An antibody Fv against the ribonuclease P protein component

The target is the ribonuclease P protein component from Actinomycetota, possibly one domain of it; this protein partners the RNA that trims the leading end of transfer RNA precursors. The binder is an antibody Fv, with a heavy chain (HC) and a light chain (LC). Structures and outcomes here are all computed, and nobody has measured whether any of these designs binds.

Target sequence: MMPAKYRLRRRGDVAHVLSKGKKTPSGSVVLHWLPQTNSEVSQVAFTVSKKVGNSVQRHRVTRVLRHIMMTEITQLNNPKAIVVRALSNAASTPTENLKRDIQTGISKVNANV

Starting design, HC then LC: VH: EVQLVESGGGVVQPGRSLRLSCAASGFTFSNYFMHWVRQAPGKGPEWVAVIDDDGDEAHSADSVKGRFTISRDNSFNTLYLQMNSLGPEDTAVYYCARDLYDTDDDDEDSQYPFWGQGTLVTVSS VL: QSVLTQPPSVSGAPGQRVTISCTGSSSIKIQDGYFHWYQQLPGRAPKLLIFDSNKRPSGVPDRFSGSKSGTSASLAITGLQTEDEAYYYCQSTDYNKAQLVFGGGTKVTVL

Predicted structure:
């Protein structure tokens, strides 16, 4: 599972990234992000709303995205506060495609100055 | 130590009802999706029902839909299965099972799916 | 016909390698799902052997391994021992129906 140092836990911080962060769409997800000023490492949270599917589908999507980000969070070139927001098609998106969507999204985030 | 202890099984006549209970300890029960799974004599396991972590959503197998209701009480760390209109086809060992993951929780690093030891339900005339 | 198809039995001599296949029907999105494997000794509850297709819980020997490819999963037992004689069940999830699905089971016999 994801180490605590990589988790964006405070509701105020998550809401802040969602409202004020840059939006980087990538397939089945949107990465909402801001430069990190409160930590030397990137931190991530996940939002999977009821429009994604039933509770079992949402649970799977959250688990899969968390596992993917466990390895991909270290690929960010500068520390970020990130919220991974699942889109409604995420429940029907295979794990390999979710991984590709995250990897592509990370590359787009890194290309931003 | 994770523990799931099922109770409430027994011998009942067709058409009657039973309520199974599952006492959970050793983990934060309210963070986990919970299942009932049953195994008839000489057969493989069959999924019965699932309930999400706060009890808002539940789903059941077509074979028990309308007759069985899964529920939970997070203040008492207990999972329930209400079984109505029982028939001989419901004869099985009933297992309480914890799902693989909770949602956003700090104790995720050691989580496994976990099953109790089961309680026997026999439906016979 | 069960949703996940397993051979009804496999056998091997002590020390050999056996494999058990688990194949989903076309209506199940197994290529994306995680597979779990359970060992069931006679008279006992099923015990988790492999989770998330290839991970071992603490206490399970490394001679048990799992993999998946496409719509299939496989459990391998290397260095077969007499205590491995049991039934083995694969399990996955049908996310659209929000239900767990199980294989019919494979009896492993140690010769």
């Amino acid at each position: 599972m994801m180490p605590a140092k990589y988790r964006l836990r405070r509701r105020g911080d998550v809401a802040h990234v969602l409202s004020k962060g840059k939006k980087t769409p990538s397939g089945s997800v949107v990465l909402h992000w801001l430069p990190q000023t409160n930590s030397e490492v990137s931190q991530v949270a996940f939002t999977v709303s009821k429009k994604v599917g039933n509770s079992v589908q949402r649970h799977r999507v959250t688990r899969v995205l968390r596992h993917i980000m466990m390895t991909e969070i270290t690929q960010l070139n500068n520390p970020k506060a990130i919220v991974v927001r699942a889109l409604s098609n995420a429940a029907s998106t295979p794990t390999e495609n979710l991984k590709r969507d995250i990897q592509t999204g990370i590359s787009k985030v890194n290309a931003n100055v | 130590e994770v523990q799931l202890v099922e109770s409430g099984g027994g011998v009942v006549q067709p058409g009657r009802s039973l309520r199974l209970s599952c006492a959970a300890s050793g983990f934060t029960f309210s963070n986990y999706f919970m299942h009932w799974v049953r195994q008839a004599p000489g057969k493989g396991p069959e999924w019965v029902a699932v309930i999400d972590d706060d009890g808002d959503e539940a789903h059941s197998a077509d074979s028990v839909k309308g007759r069985f209701t899964i529920s939970r009480d997070n203040s008492f760390n207990t999972l329930y299965l209400q079984m109505n209109s029982l028939g001989p086809e419901d004869t099985a060992v009933y297992y309480c099972a914890r799902d693989l993951y909770d949602t956003d929780d700090d104790d995720e690093d050691s989580q496994y799916p976990f099953w109790g030891q089961g309680t026997l339900v026999t439906v016979s005339s | 016909q069960s949703v996940l198809t397993q051979p009804p039995s496999v056998s091997g001599a002590p020390g050999q390698r056996v494999t058990i296949s688990c194949t989903g029907s076309s209506s199940i999105k197994i290529q994306d799902g995680y597979f779990h494997w359970y060992q069931q000794l006679p008279g006992r509850a099923p015990k988790l052997l492999i989770f998330d297709s290839n991970k071992r819980p603490s206490g399970v020997p490394d001679r048990f391994s799992g993999s998946k490819s496409g719509t299939s999963a496989s459990l391998a037992i290397t260095g077969l021992q007499t205590e491995d004689e049991a039934y083995y069940y694969c399990q996955s999830t049908d996310y659209n129906k929000a239900q767990l699905v199980f294989g019919g089971g494979t009896k492993v016999t140690v010769l």

Residues are numbered sequentially along each chain, not by an antibody scheme.

The site centers on a target helix running from S55 through R66, with the loop residue N54 just before it and the chain's first residues, including M1 and R7, nearby. It is rich in arginine, so it carries much positive charge. The starting design meets it with acids: HC E57 pairs with R58, HC D106 with R7, HC E108 with R66, LC D32 with R60 and LC D52 with R63. Around these salt bridges, HC F33 packs against S55 and H59, while LC Y95 and LC A98 pack against V56.

1. What happens when two light-chain contacts change together, LC Y to E at position 34 and LC A to M at position 98? The pair is predicted to be severely damaging, and the working design stays as it is. Before the change, Y34 in CDR-L1 lies against the target's R63, and A98 in CDR-L3 sits on V56. Afterwards the model finds no placement it can trust, so there are no new contacts to read. Methionine is much bulkier than alanine, so crowding beside V56 is one possible reason, but this trial cannot separate the two mutations.

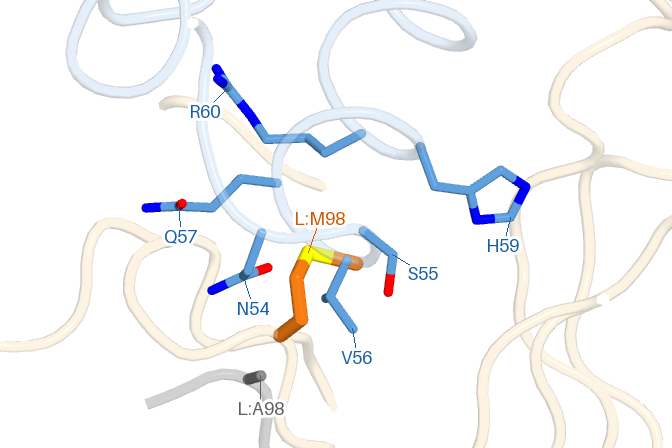
Close-up of LC A to M at position 98, laid onto the earlier design's pose, with the old side chain gray, the new one orange and the target's N54, S55, V56, Q57, H59 and R60 blue. Here and below, any dashes link polar atoms that lie close in one sampled model; the text follows the consensus of the predictions, so the two can differ.

2. Can the design accept HC D to H at position 102 along with LC Y to S at position 95? Predicted affinity is far lower, and neither mutation is kept. D102, in CDR-H3, makes only slight contact with the target's H59. Y95, in CDR-L3, does more: its ring packs on V56 and R60, and its backbone hydrogen-bonds to N54. The variant has no reliable modelled pose. Serine is small and has no ring, so lost packing is a plausible cause, though the histidine may share the blame.

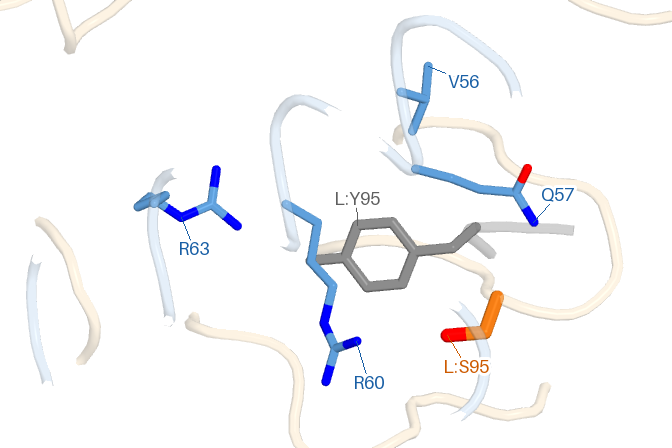
Close-up of LC Y to S at position 95, with the target's V56, Q57, R60 and R63.

3. What does a single mutation in CDR-H3, HC T to P at position 103, do? The modelled interaction gets much weaker, and T103 stays. In the working design this threonine packs on the target's H59; with proline, the binding pose is no longer predicted with confidence. Proline lacks threonine's polar hydroxyl, which may matter, but losing one modest contact hardly explains so large a drop.

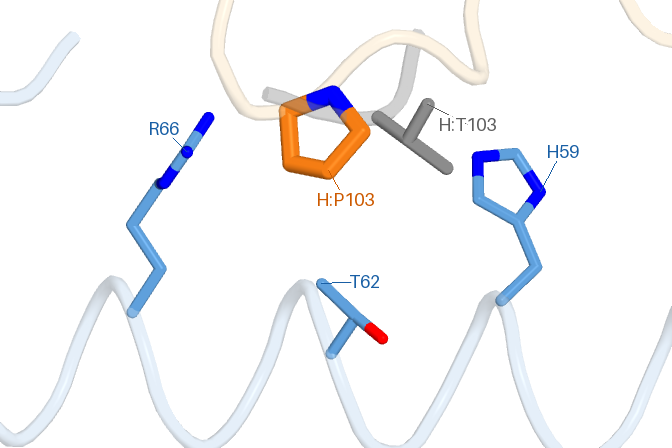
Close-up of HC T to P at position 103, with the target's H59, T62 and R66.

4. Would large aromatic rings help CDR-H3, with HC D to Y at position 102 and HC D to W at position 109? This is a far poorer predicted binder, and both aspartates remain. Neither does much at the start: D102 grazes the target's H59, and D109 comes close to M1 and M2. The model cannot place the variant dependably. Both mutations swap a small negative side chain for a bulky ring, so lost charge or added size could be responsible; the contacts do not say which.

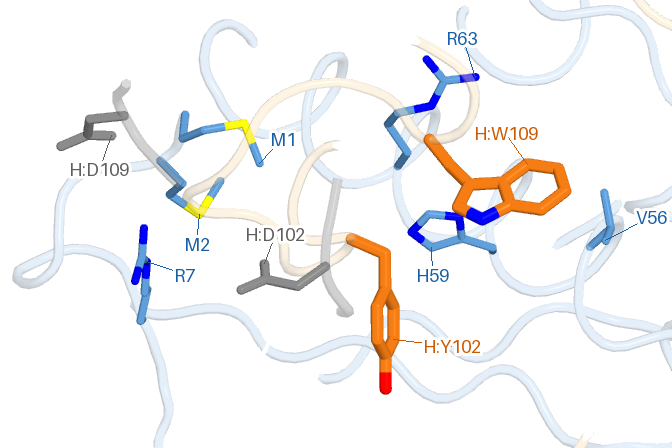
Close-up of HC D to W at position 109 and HC D to Y at position 102, laid onto the earlier design's pose, with the target's M1, M2, R7, V56, H59 and R63.

5. What if the charge is reversed in CDR-H2, with HC E to K at position 57? Binding is predicted to diminish greatly, so the glutamate stays. E57 is a busy residue: it forms a salt bridge with the target's R58, and its side chain hydrogen-bonds to both the side chain and the backbone of S55. With lysine, no confident arrangement remains. Here the mutation stands alone, and the likely reason is simple: lysine is positive, so it would repel R58 where glutamate attracts it.

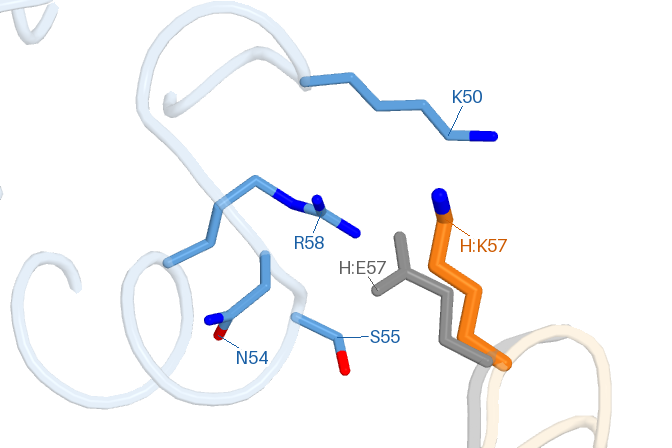
Close-up of HC E to K at position 57, laid onto the earlier design's pose, with the target's K50, N54, S55 and R58.

6. Back at position 103 of the heavy chain, what does T to D do? It is predicted to be tolerated, with affinity about level, and the working design keeps its threonine. The contacts do shift. T103 packs on the target's H59, whereas D103 only skims M1, R7 and R66. Its neighbor HC D104 now packs on R7, but HC Y101 loses both its backbone hydrogen bond to H59 and its packing on R63. Perhaps a further negative charge near R7 and R66 offsets those losses.

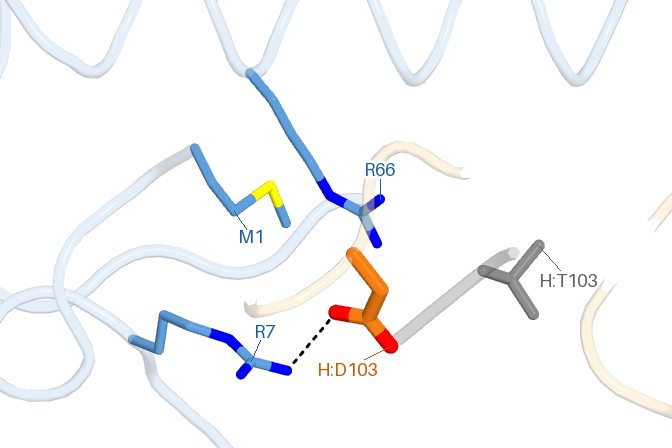
Close-up of HC T to D at position 103, with the old binder laid onto the new pose and the target's M1, R7 and R66.

7. How does the loop respond to HC D to Y at position 102 together with HC D to I at position 105? The pair is predicted to be badly damaging and is not carried forward. Both aspartates touch the target only lightly, D102 at H59 and D105 at R7, and the variant yields no pose worth reading. Two negative charges disappear beside a strongly positive surface, which may contribute. Such slight contacts do not account for the size of the loss, and the trial cannot assign it to either residue.

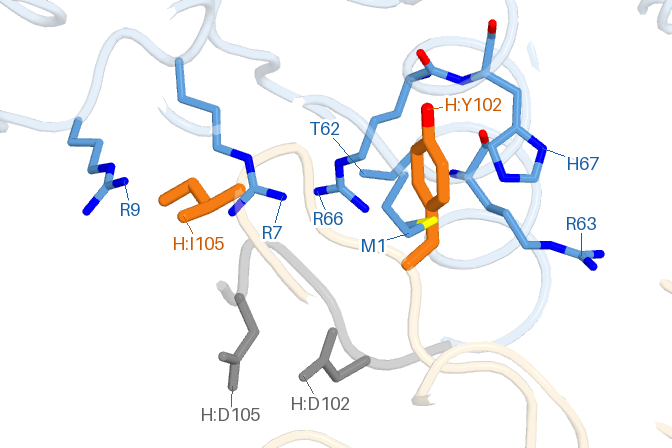
Close-up of HC D to Y at position 102 and HC D to I at position 105, laid onto the earlier design's pose, with the target's M1, R7, R9, T62, R63, R66 and H67.

8. What follows from HC F to R at position 33 with HC Y to F at position 101? Predicted affinity is lower, though the fall is less drastic than many here, and the working design is unchanged. F33, in CDR-H1, packs on the target's S55 and H59. Y101 packs on R63 and hydrogen-bonds to H59 through its backbone. The model offers no secure pose for the variant. Arginine brings positive charge to an already positive site, a likely handicap, but the effect of Y101's lost hydroxyl is not tested separately.

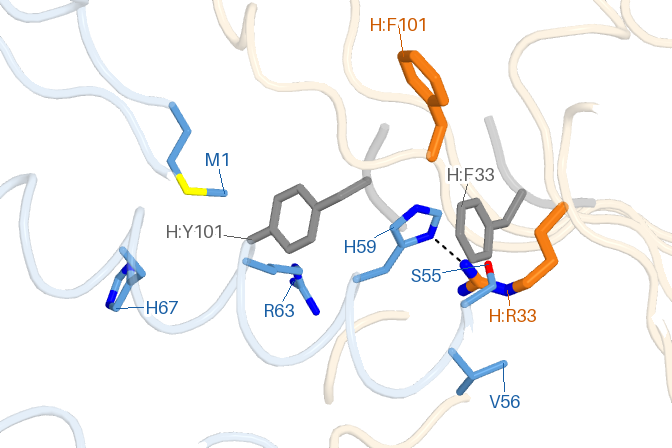
Close-up of HC F to R at position 33 and HC Y to F at position 101, with the target's M1, S55, V56, H59, R63 and H67.

9. Suppose HC D to P at position 102 is joined by HC D to F at position 106, giving up an acid that pairs with the target's R7. Does the design suffer? It is a better predicted binder, and both mutations enter the working design. D106 loses its salt bridge, but F106 packs on A4, R7 and R9, while HC D104 forms a salt bridge with R7 instead. P102 still makes only light contact, near H59 and R66, and LC Q31 gains a hydrogen bond to the backbone of A91. The phenylalanine probably adds useful nonpolar surface without costing the charge pairing at R7, but the gain belongs to the pair.

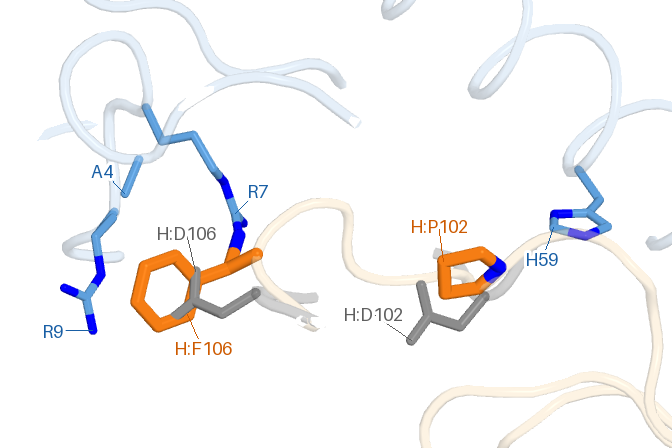
Close-up of HC D to F at position 106 and HC D to P at position 102, with the target's A4, R7, R9 and H59.

10. Is there room for a larger nonpolar side chain in CDR-L3, with LC A to L at position 98? The mutation is predicted to weaken binding severely, and the alanine stays. A98 packs on the target's V56; with leucine, the model loses its confident pose. Leucine is nonpolar like alanine but considerably larger, so the probable problem is size. Methionine at this position, tried earlier alongside another mutation, is consistent with that.

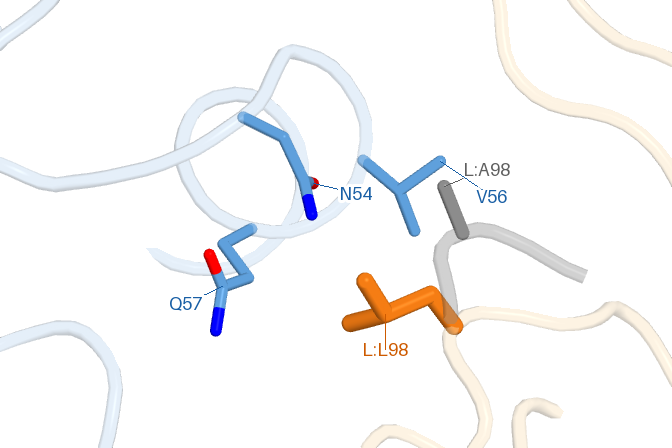
Close-up of LC A to L at position 98, with the target's N54, V56 and Q57.

11. What happens in CDR-L1 when LC Q to I at position 31 replaces a polar side chain with a nonpolar one? The modelled interaction gets stronger, and I31 joins the working design. Q31 had hydrogen-bonded to the backbone of the target's A91; I31 packs on R60 and S92 instead. Nearby, LC Y95 gains a backbone hydrogen bond to Q57 and LC A98 packs on N54, while LC N96 loses its hydrogen bond to Q57. The mutation stands alone, and the nonpolar packing it adds seems to outweigh the polar contact it gives up.

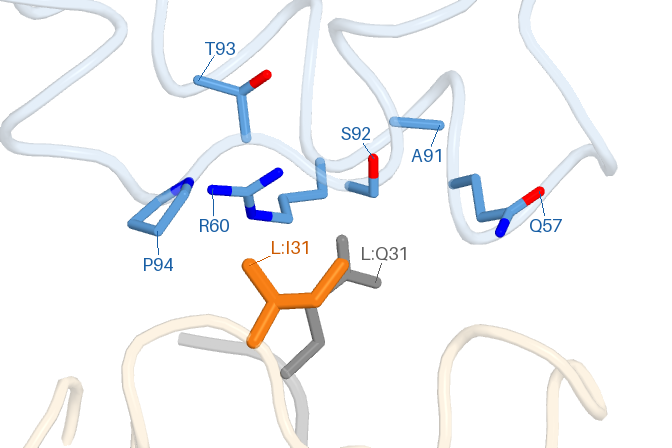
Close-up of LC Q to I at position 31, with the target's Q57, R60, A91, S92, T93 and P94.

12. If acids suit this positive surface, do HC D to E at position 52 and HC Y to E at position 101 help? Binding is predicted to diminish sharply, and neither is kept. Yet the new acids find partners: E52 forms a salt bridge with the target's R58 and contacts S55, and E101 pairs with R66. The cost falls elsewhere. Y101's packing on R63 and backbone hydrogen bond to H59 disappear, HC E57 loses its packing on S55 and its hydrogen bond to that residue's backbone, and LC Y95 loses its backbone hydrogen bond to N54. HC L100 does move onto R63. The added charge apparently fails to repay the lost contacts, though the two mutations cannot be judged apart.

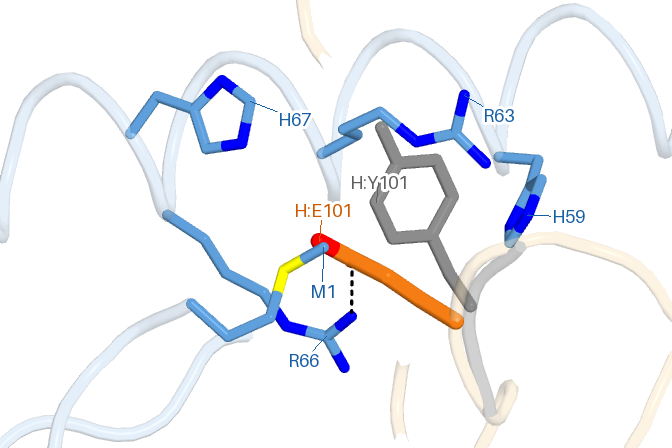
Close-up of HC Y to E at position 101, with the old binder laid onto the new pose and the target's M1, H59, R63, R66 and H67.

13. What do two mild changes bring, HC P to S at position 113 and LC D to E at position 52? The pair is predicted to be advantageous, and both mutations are carried forward. Position 113, late in CDR-H3, has no steady contact with the target before or after. In CDR-L2, D52 forms a salt bridge with R63, and E52 keeps it; glutamate has the same charge on a longer side chain. LC Y95 even loses its backbone hydrogen bond to Q57. The contacts therefore do not explain the gain, and it cannot be credited to either mutation.

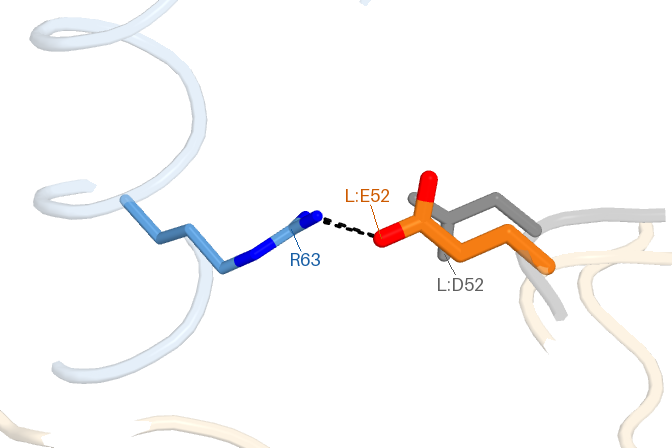
Close-up of LC D to E at position 52, with the target's R63.

14. Finally, do HC D to N at position 52 and HC D to E at position 105 make a difference? Predicted affinity is essentially unchanged, and the working design keeps both aspartates. Residue 52 stays at the edge of the target's S55 with either side chain. D105 packs on M1, while E105 reaches lightly toward M1, R63, R66 and H67. Both positions make modest contacts and the replacements are similar in size, which may be why little changes.

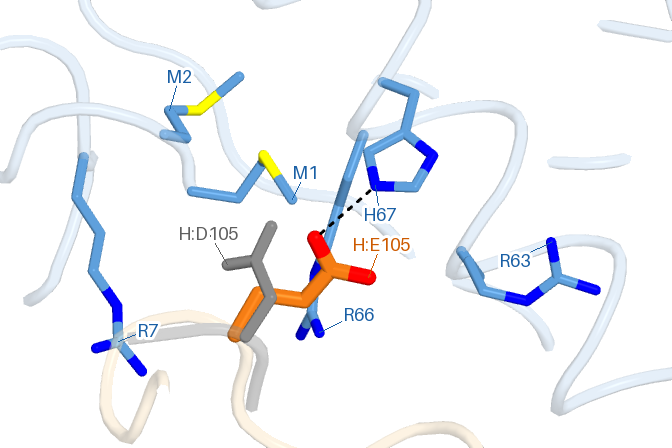
Close-up of HC D to E at position 105, with the target's M1, M2, R7, R63, R66 and H67.

The best design is the working design as trial 13 left it, carrying HC P102, F106 and S113 and LC I31 and E52. It is predicted to bind far better than the start, with a confidently modelled interface.

Final design, HC then LC: VH: EVQLVESGGGVVQPGRSLRLSCAASGFTFSNYFMHWVRQAPGKGPEWVAVIDDDGDEAHSADSVKGRFTISRDNSFNTLYLQMNSLGPEDTAVYYCARDLYPTDDFDEDSQYSFWGQGTLVTVSS VL: QSVLTQPPSVSGAPGQRVTISCTGSSSIKIIDGYFHWYQQLPGRAPKLLIFESNKRPSGVPDRFSGSKSGTSASLAITGLQTEDEAYYYCQSTDYNKAQLVFGGGTKVTVL

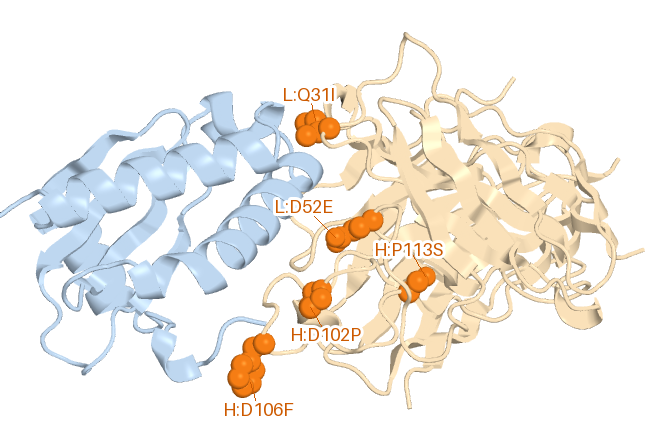
The whole final complex, with the target pale blue, the binder pale orange and the side chains that differ from the start shown as orange spheres.

What does this target want from a binder? The predictions favor acids facing its arginines, placed with care. HC E57 opposite R58 is the clearest case, since lysine there fails alone. LC position 52 should stay acidic to pair with R63, and both aspartate and glutamate do so. LC D32, never mutated here, pairs with R60 and hydrogen-bonds to T95, so it is worth keeping. HC D104 holds R7.

Nonpolar surface matters between those charges. LC position 31 favors isoleucine over glutamine, and HC position 106 favors phenylalanine, at least alongside P102. LC position 98 needs a small side chain: leucine fails alone, and methionine fails in a pair. The aromatic residues HC F33, HC Y101 and LC Y95 look worth preserving, though each was changed only with a partner.

In CDR-H3, position 103 accepts threonine or aspartate but not proline. At position 105, glutamate is tolerated in a pair, while isoleucine appears only in a failed one. Position 102 remains uncertain: histidine and tyrosine appear only in failed pairs, proline in a successful one. The things to avoid are positive charge facing the arginines, bulk against V56, and new salt bridges bought by giving up established contacts.